The target is an esterase from Stomatobaculum.

Target sequence: MRRVRQYSLQLPQEFEKGKLYPLLLWNDALPETLAAFLSDMFVLSVVSEERTADFSPWPQPAFRADAPPFGGGADGYHRELFEEKLPELIAKYPIDAGRIAYAGYSLGGLAAVYSIFRETAACAVFSLCGSFWYPGFADYCARTEIRNTNCRLYLQNGRREGEGHPAPLSRAADAAVRVADILRKKGVKLRSSMDDYGHHDGKEARFRELGEQIRSALCESNVS

Starting binder sequence: MIVDLTSEEFDAFFERLRERMINGEVESEGVELDEVDDEEDGKKKYRVTANPEFDLESILKPR

A model of the two together, with the target as the first chain:
Amino acid sequence: MRRVRQYSLQLPQEFEKGKLYPLLLWNDALPETLAAFLSDMFVLSVVSEERTADFSPWPQPAFRADAPPFGGGADGYHRELFEEKLPELIAKYPIDAGRIAYAGYSLGGLAAVYSIFRETAACAVFSLCGSFWYPGFADYCARTEIRNTNCRLYLQNGRREGEGHPAPLSRAADAAVRVADILRKKGVKLRSSMDDYGHHDGKEARFRELGEQIRSALCESNVS
Amino acid sequence: MIVDLTSEEFDAFFERLRERMINGEVESEGVELDEVDDEEDGKKKYRVTANPEFDLESILKPR
């Protein structure tokens, strides 16, 4: 049987006796600039040979002739990730089941946000340049019940995303603003930010901001 | 360095690695764990990847 998804686990840099650690679930290969901020937690990265299916919520034709269509397989991927892979990791490693985050970039960010409409174990969801222009997604957010009610959401997008692209990609920045507004009005605990970059630039600054937010959400914030 | 381990070999390896990390003897920097399929028998295997300066071999063996 051919494996479609390759899972790779990074360990926390150090272990203390009796301590449990957060886990970040990251769609795609983990960028090294982001990894530098995550040394005190587990990170599971997922590289998928069919990522346009695994990270899309429903089928959509490709927007370029030389690209695969979007297969709409995110529900199947999320069942494997949250119902099979995550329980195996929690059983095998010193992972704090109360501090699971799920994050991604671009289409991986779309998949991460889509997961809040399912009963998933993530307590925090992060999206960097999430593909919220995906046809039907904003309307789906408006009409669909949120099932992960304990989740905090963190959205980073750029004002120049979509520049130079035809619709629907040209509306990426507007879609990001609309999705954040919809989810906030529905009661989601949410932080959103808009920088002045396009879809593919500003990487180091963006991953630094993302890494700092992930650490703040999952690592030792004192609430004593 | 890259080493493929059976599930049983990996469980022993991880317990040794964890113990040494708790004792402050090593850090996991440069160590990555991948799940791979063994096409021959269908059992899950673990691929451990480490930087050249990480002494992976000392952890692969019992003390």

All structures and binding outcomes here are computed predictions, not laboratory measurements.

The first candidate is F10Y, in the binder's first helix, where F10 rests against target K92 and Y93. Set against the target, this variant shows a large loss in predicted affinity, and the starting design remains the current lead. The model cannot place the variant reliably, so no contacts explain the cost of the added hydroxyl in this setting.

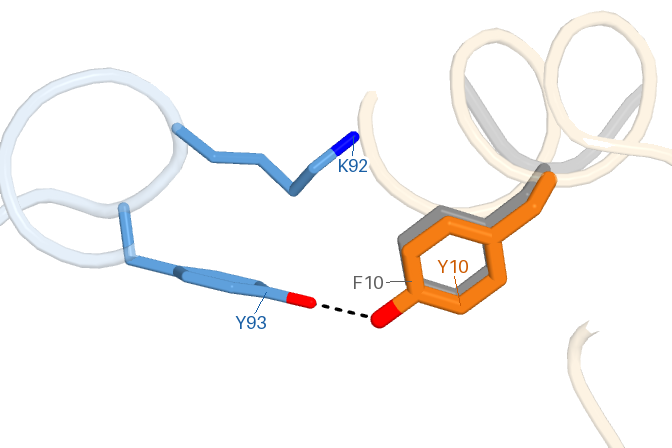
Binder swap F10Y beside target K92 and Y93, with the old side chain gray, the new one orange and target residues blue. Throughout, dashed lines are the polar contacts of just the one model drawn; some don't hold up in repeat predictions, and the text doesn't count them.

One helical turn along, F14Y alters a ring that sits among target L11, F15, Y93 and P94. Our model suggests that F14Y greatly hinders recognition of the target. No dependable bound arrangement emerges, but this largely nonpolar patch plausibly has trouble accommodating a hydroxyl.

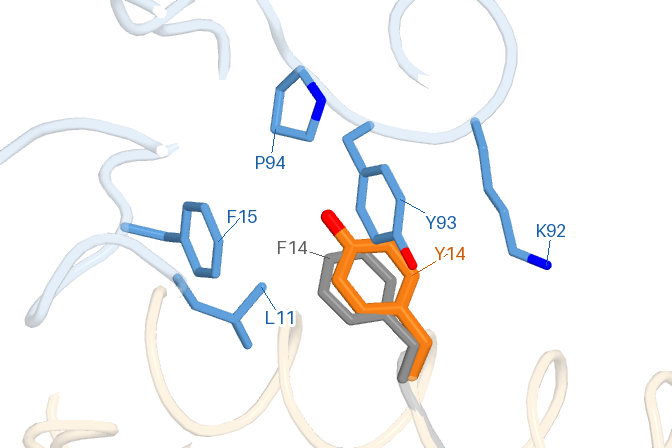
F14Y among target L11, F15, K92, Y93 and P94.

Y46H changes a tyrosine on the binder's third strand that leans on target K92. It probably impairs binding, according to the prediction. The histidine's placement is uncertain; its smaller, more polar ring may cover the lysine's hydrocarbon stem less well.

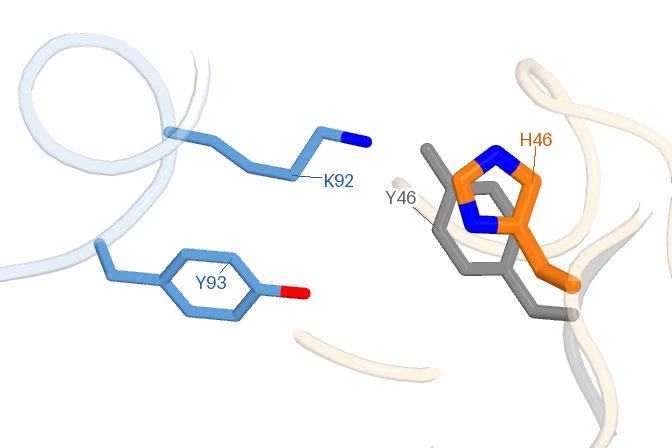
Y46H near target K92 and Y93.

F14W/D37I/Y46M revisits those two aromatic positions and replaces binder D37, which forms a salt bridge from the second strand to target R3. If these swaps are applied, binding is expected to fall sharply. Tryptophan might crowd the nonpolar patch, but with no trustworthy complex and simultaneous changes, the cause stays open.

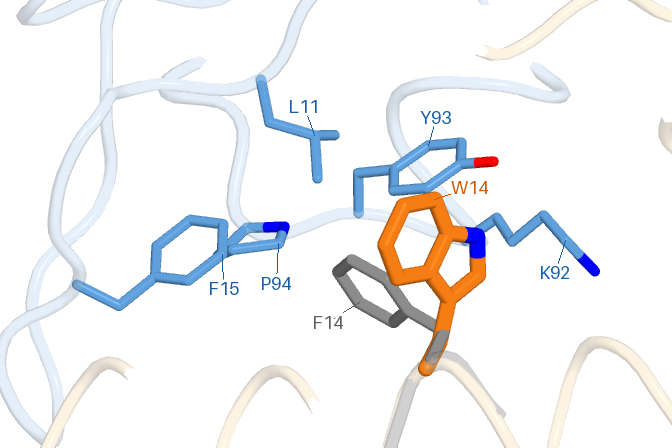
F14W overlaid on the lead's pose, near target L11, F15, Y93 and P94.

E35A shortens a second-strand glutamate that pairs with target K85, lies near target E88, and hydrogen-bonds through its backbone to target Q6 and Y7. The model flags E35A as probably much looser than the current lead. It finds no convincing pose. Alanine can still make backbone bonds, so the missing side chain and its salt bridge are the likely cost.

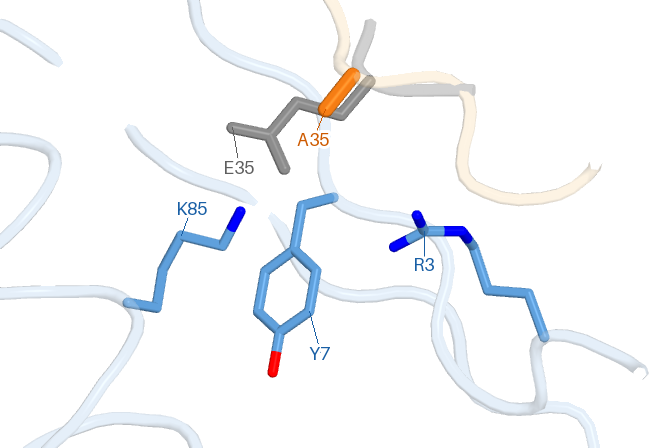
E35A overlaid on the lead's pose, with target R3, Y7 and K85.

In R18V/E27N/Y46D, binder R18 starts against target F15 and P94, binder E27 hydrogen-bonds to target Q13 near target E14, and binder Y46 meets target K92. The prediction: a much worse binder. The complex is unresolved, and the effects of shortening the arginine, neutralizing the glutamate and replacing a ring with an acid cannot be separated.

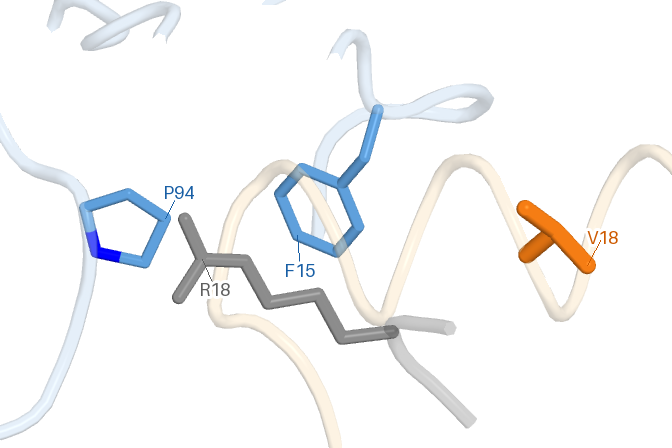
R18V overlaid on the lead's pose, beside target F15 and P94.

R18L/E29Q/E35P replaces the same helix arginine, a loop glutamate that grazes target Q13, and the binder's partner for target K85. This variant registers a large loss in computed affinity. It has no reliable pose. Proline lacks the backbone NH used in strand pairing and cannot form the salt bridge, making it a reasonable suspect, though the other swaps may contribute.

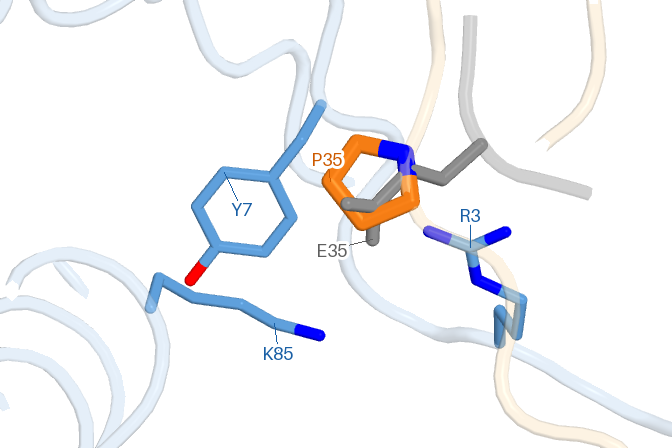
E35P with target R3, Y7 and K85.

E27T acts alone on the binder loop residue that hydrogen-bonds to target Q13 and sits close to target E14. Our model suggests that it greatly enhances recognition, and it becomes the current lead. Threonine nestles against target Q13, while binder E35 gains contact with target Y7. Removing a negative charge beside another probably relieves repulsion, and the compact replacement still reaches the target.

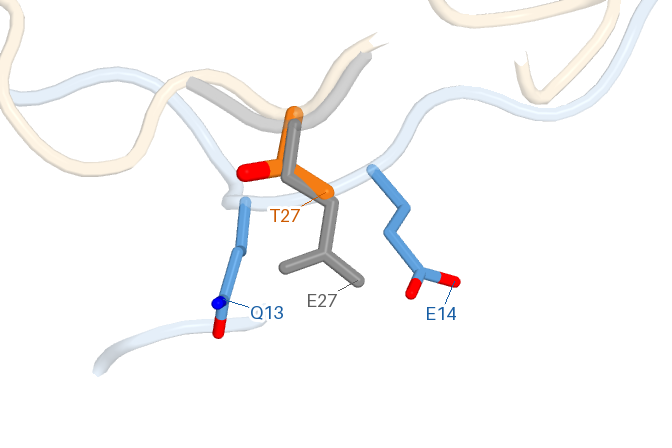
E27T beside target Q13 and E14.

F10I/T27Y/E35V changes the binder's ring against target K92 and Y93, its new threonine against target Q13, and its glutamate, here touching target Y7 and bridging to R3 and K85. With these swaps applied, predicted binding drops steeply. No clear placement results. Losing the salt bridges would fit the E35A result, but that effect is not isolated here.

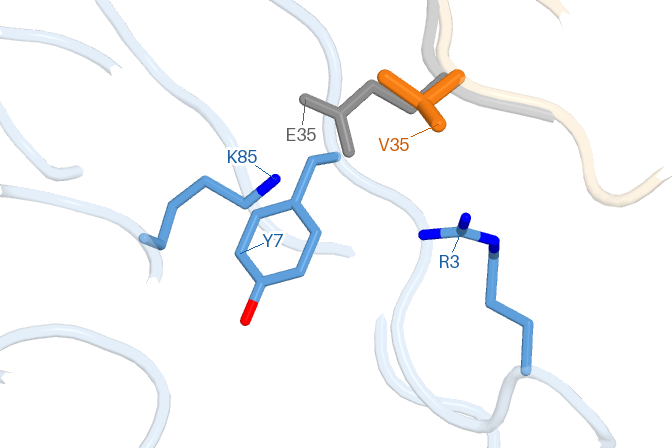
E35V overlaid on the lead's pose, with target R3, Y7 and K85.

R18V now appears by itself, replacing the arginine that lies across target F15 and P94. It is flagged as probably far looser than the current lead in the model. Valine touches only target F15, and binder F14 loses its own contact with that ring, although binder S28 gains a hydrogen bond to the backbone of target L11. A short, branched side chain may both cover the patch poorly and unsettle the helix.

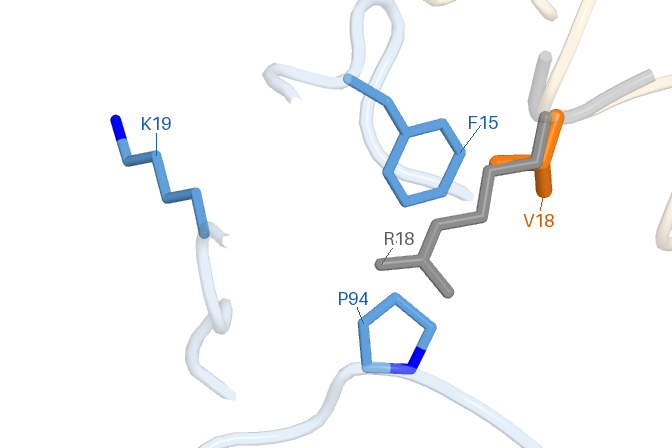
R18V near target F15, K19 and P94.

F14Y/M21Y/I22E combines the swap at the nonpolar patch with changes to binder M21, which touches target E14 and F15, and binder I22, which touches target F15, E16 and K17. The computed verdict: a far worse binder. Binder Y14 keeps only target Y93, binder Y21 only target F15, and binder E22 only target K17. Packing also thins at binder R18, T27 and E35. The more polar helix face seems to seat badly, consistent with F14Y alone.

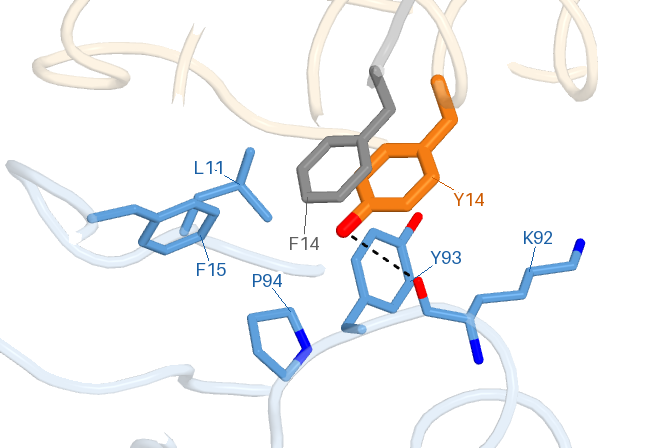
F14Y surrounded by target L11, F15, K92, Y93 and P94.

S7V/F10Y/D37I alters a helix serine that brushes target K92, the ring against target K92 and Y93, and the aspartate paired with target R3. Against the target, this variant shows a gain in predicted affinity and becomes the current lead, with E27T retained. Binder Y10 keeps the ring's contacts and adds a hydrogen bond to target Y93. Binder I37 rests on target R3 without a salt bridge, binder V7 still only skims target K92, and binder I22 loses target E16. The new hydrogen bond may help, but F10Y alone fared badly in the starting design, so its effect apparently depends on the surrounding sequence. Credit belongs to the combination.

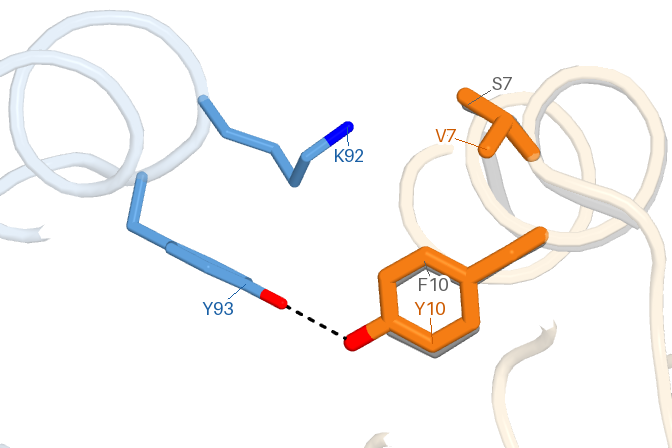
F10Y and S7V beside target K92 and Y93.

T27E puts glutamate back where threonine contacts target Q13. Our model suggests that this severely hinders recognition. The binder no longer settles into a credible pose, which supports the inference that negative charge is unwelcome beside target E14.

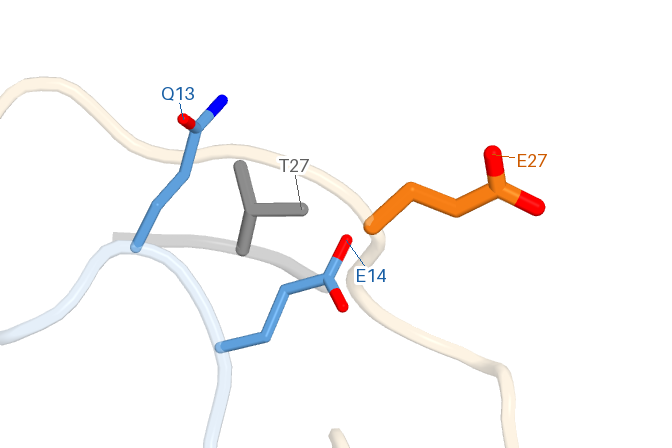
T27E overlaid on the lead's pose, beside target Q13 and E14.

R18Y/T27L/D34M replaces the arginine over target F15 and P94, the threonine at target Q13, and a strand aspartate hydrogen-bonded to target S8. The combination probably impairs binding greatly, the model indicates. Binder Y18 retains only target F15, binder L27 finds no stable partner, and binder M34 lies against target Q6. Binder S28 and E35 lose packing, while binder I22 regains target E16 and binder Y46 hydrogen-bonds to target K92. The scattered losses presumably outweigh these gains.

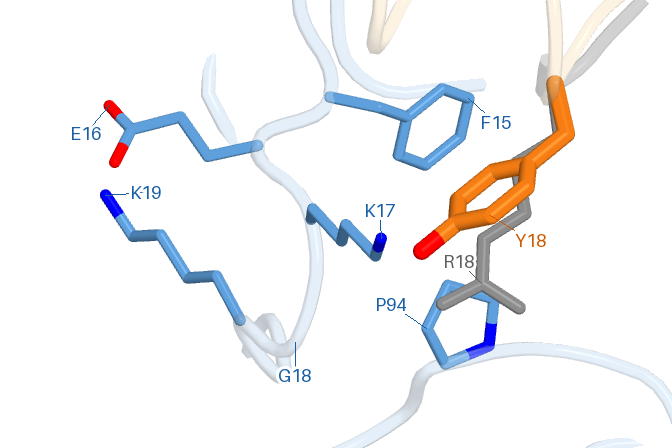
R18Y with target F15, E16, K17, K19 and P94.

F14V/L17F/I22V redistributes bulk along the helix, changing the ring in the nonpolar patch, a leucine just reaching target L11, and the isoleucine against target F15 and K17. If it is applied, binding is predicted to go down sharply. The bound arrangement is uncertain. Valine may leave a gap at binder position 14 that the new ring nearby cannot fill, though no swap is tested separately.

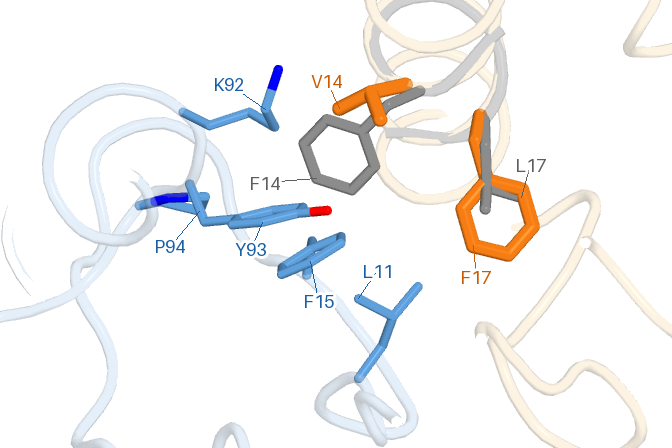
F14V and L17F overlaid on the lead's pose, near target L11, F15, Y93 and P94.

R18K exchanges the arginine on target F15 and P94 for another positive residue. The prediction flags it as probably indistinguishable from the current lead, and it is not carried forward. Lysine, like valine, touches only target F15, so losing target P94 cannot by itself explain the R18V result. Length, charge or compatibility with the helix probably matters more.

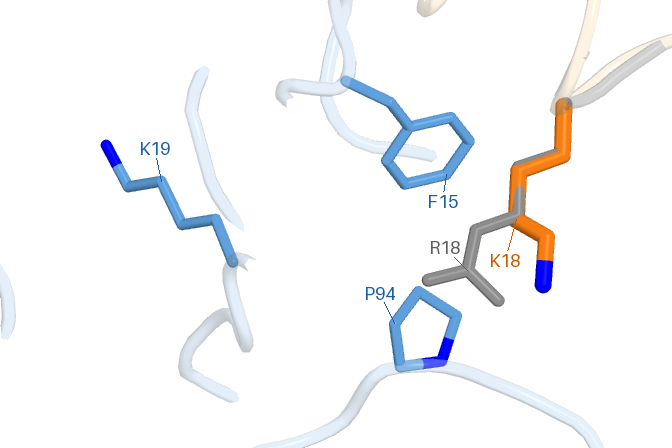
R18K near target F15, K19 and P94.

I22E/E29K/L33I changes the isoleucine against target F15 and K17, a loop glutamate now hydrogen-bonded to target Q13, and a strand leucine that pairs with the backbone of target L9 and touches target L9 and L11. The modelled result: essentially no change in binding, so the current lead stays. Binder E22 keeps both neighbors, and binder K29 lies against target Q13 as binder T27 loses that contact. Binder I33 preserves the backbone bond but packs only against target L11. These positions appear tolerant, although gains and losses could be cancelling.

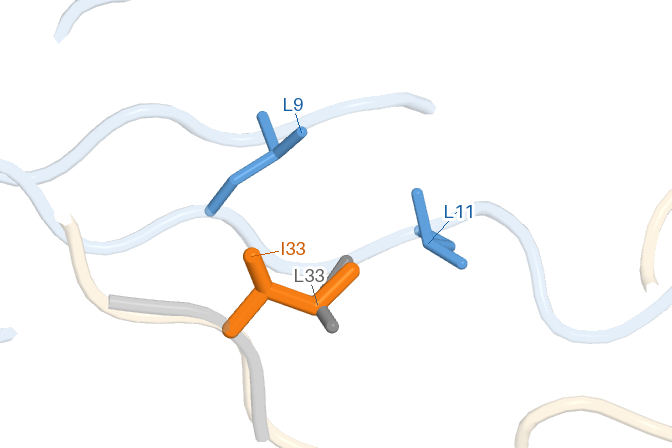
L33I beside target L9 and L11.

The best design overall is S7V/F10Y/E27T/D37I, predicted to bind far better than the start: MIVDLTVEEYDAFFERLRERMINGEVTSEGVELDEVIDEEDGKKKYRVTANPEFDLESILKPR

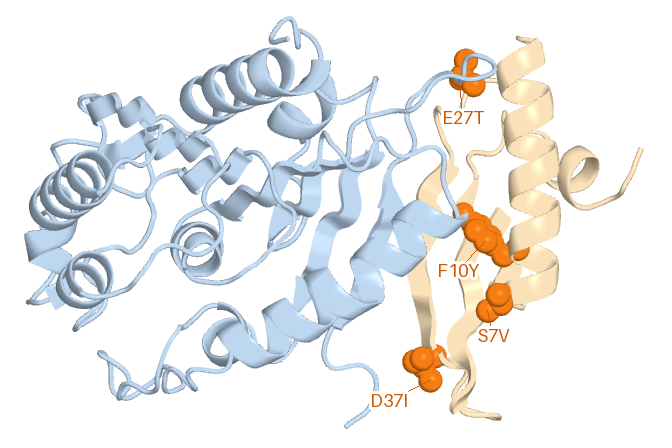
The whole final complex, with the target pale blue, the binder pale orange and side chains that differ from the start as orange spheres.

For this target, the predictions favor a helix covering the patch formed by target L11, F15, Y93 and P94. On the binder, that means phenylalanine at 14, a long positive side chain rather than valine at 18, and M21 alongside. Position 10 suits an aromatic ring, with tyrosine favored only together with the other retained swaps. In the binder's loop, compact, neutral threonine at 27 suits target Q13 and E14.

Along the binder's second strand, the predictions favor backbone pairing from positions 33 and 35 to target L9 and Y7, with glutamate at 35 reaching target K85. Binder positions 7, 22, 29, 33 and 37 accept some changes in combination, while Y46 is best left in place. The changes to avoid most, by these predictions, are adding a hydroxyl to binder F14, shortening binder R18 to valine, stripping the acid from binder E35, and placing glutamate at binder position 27.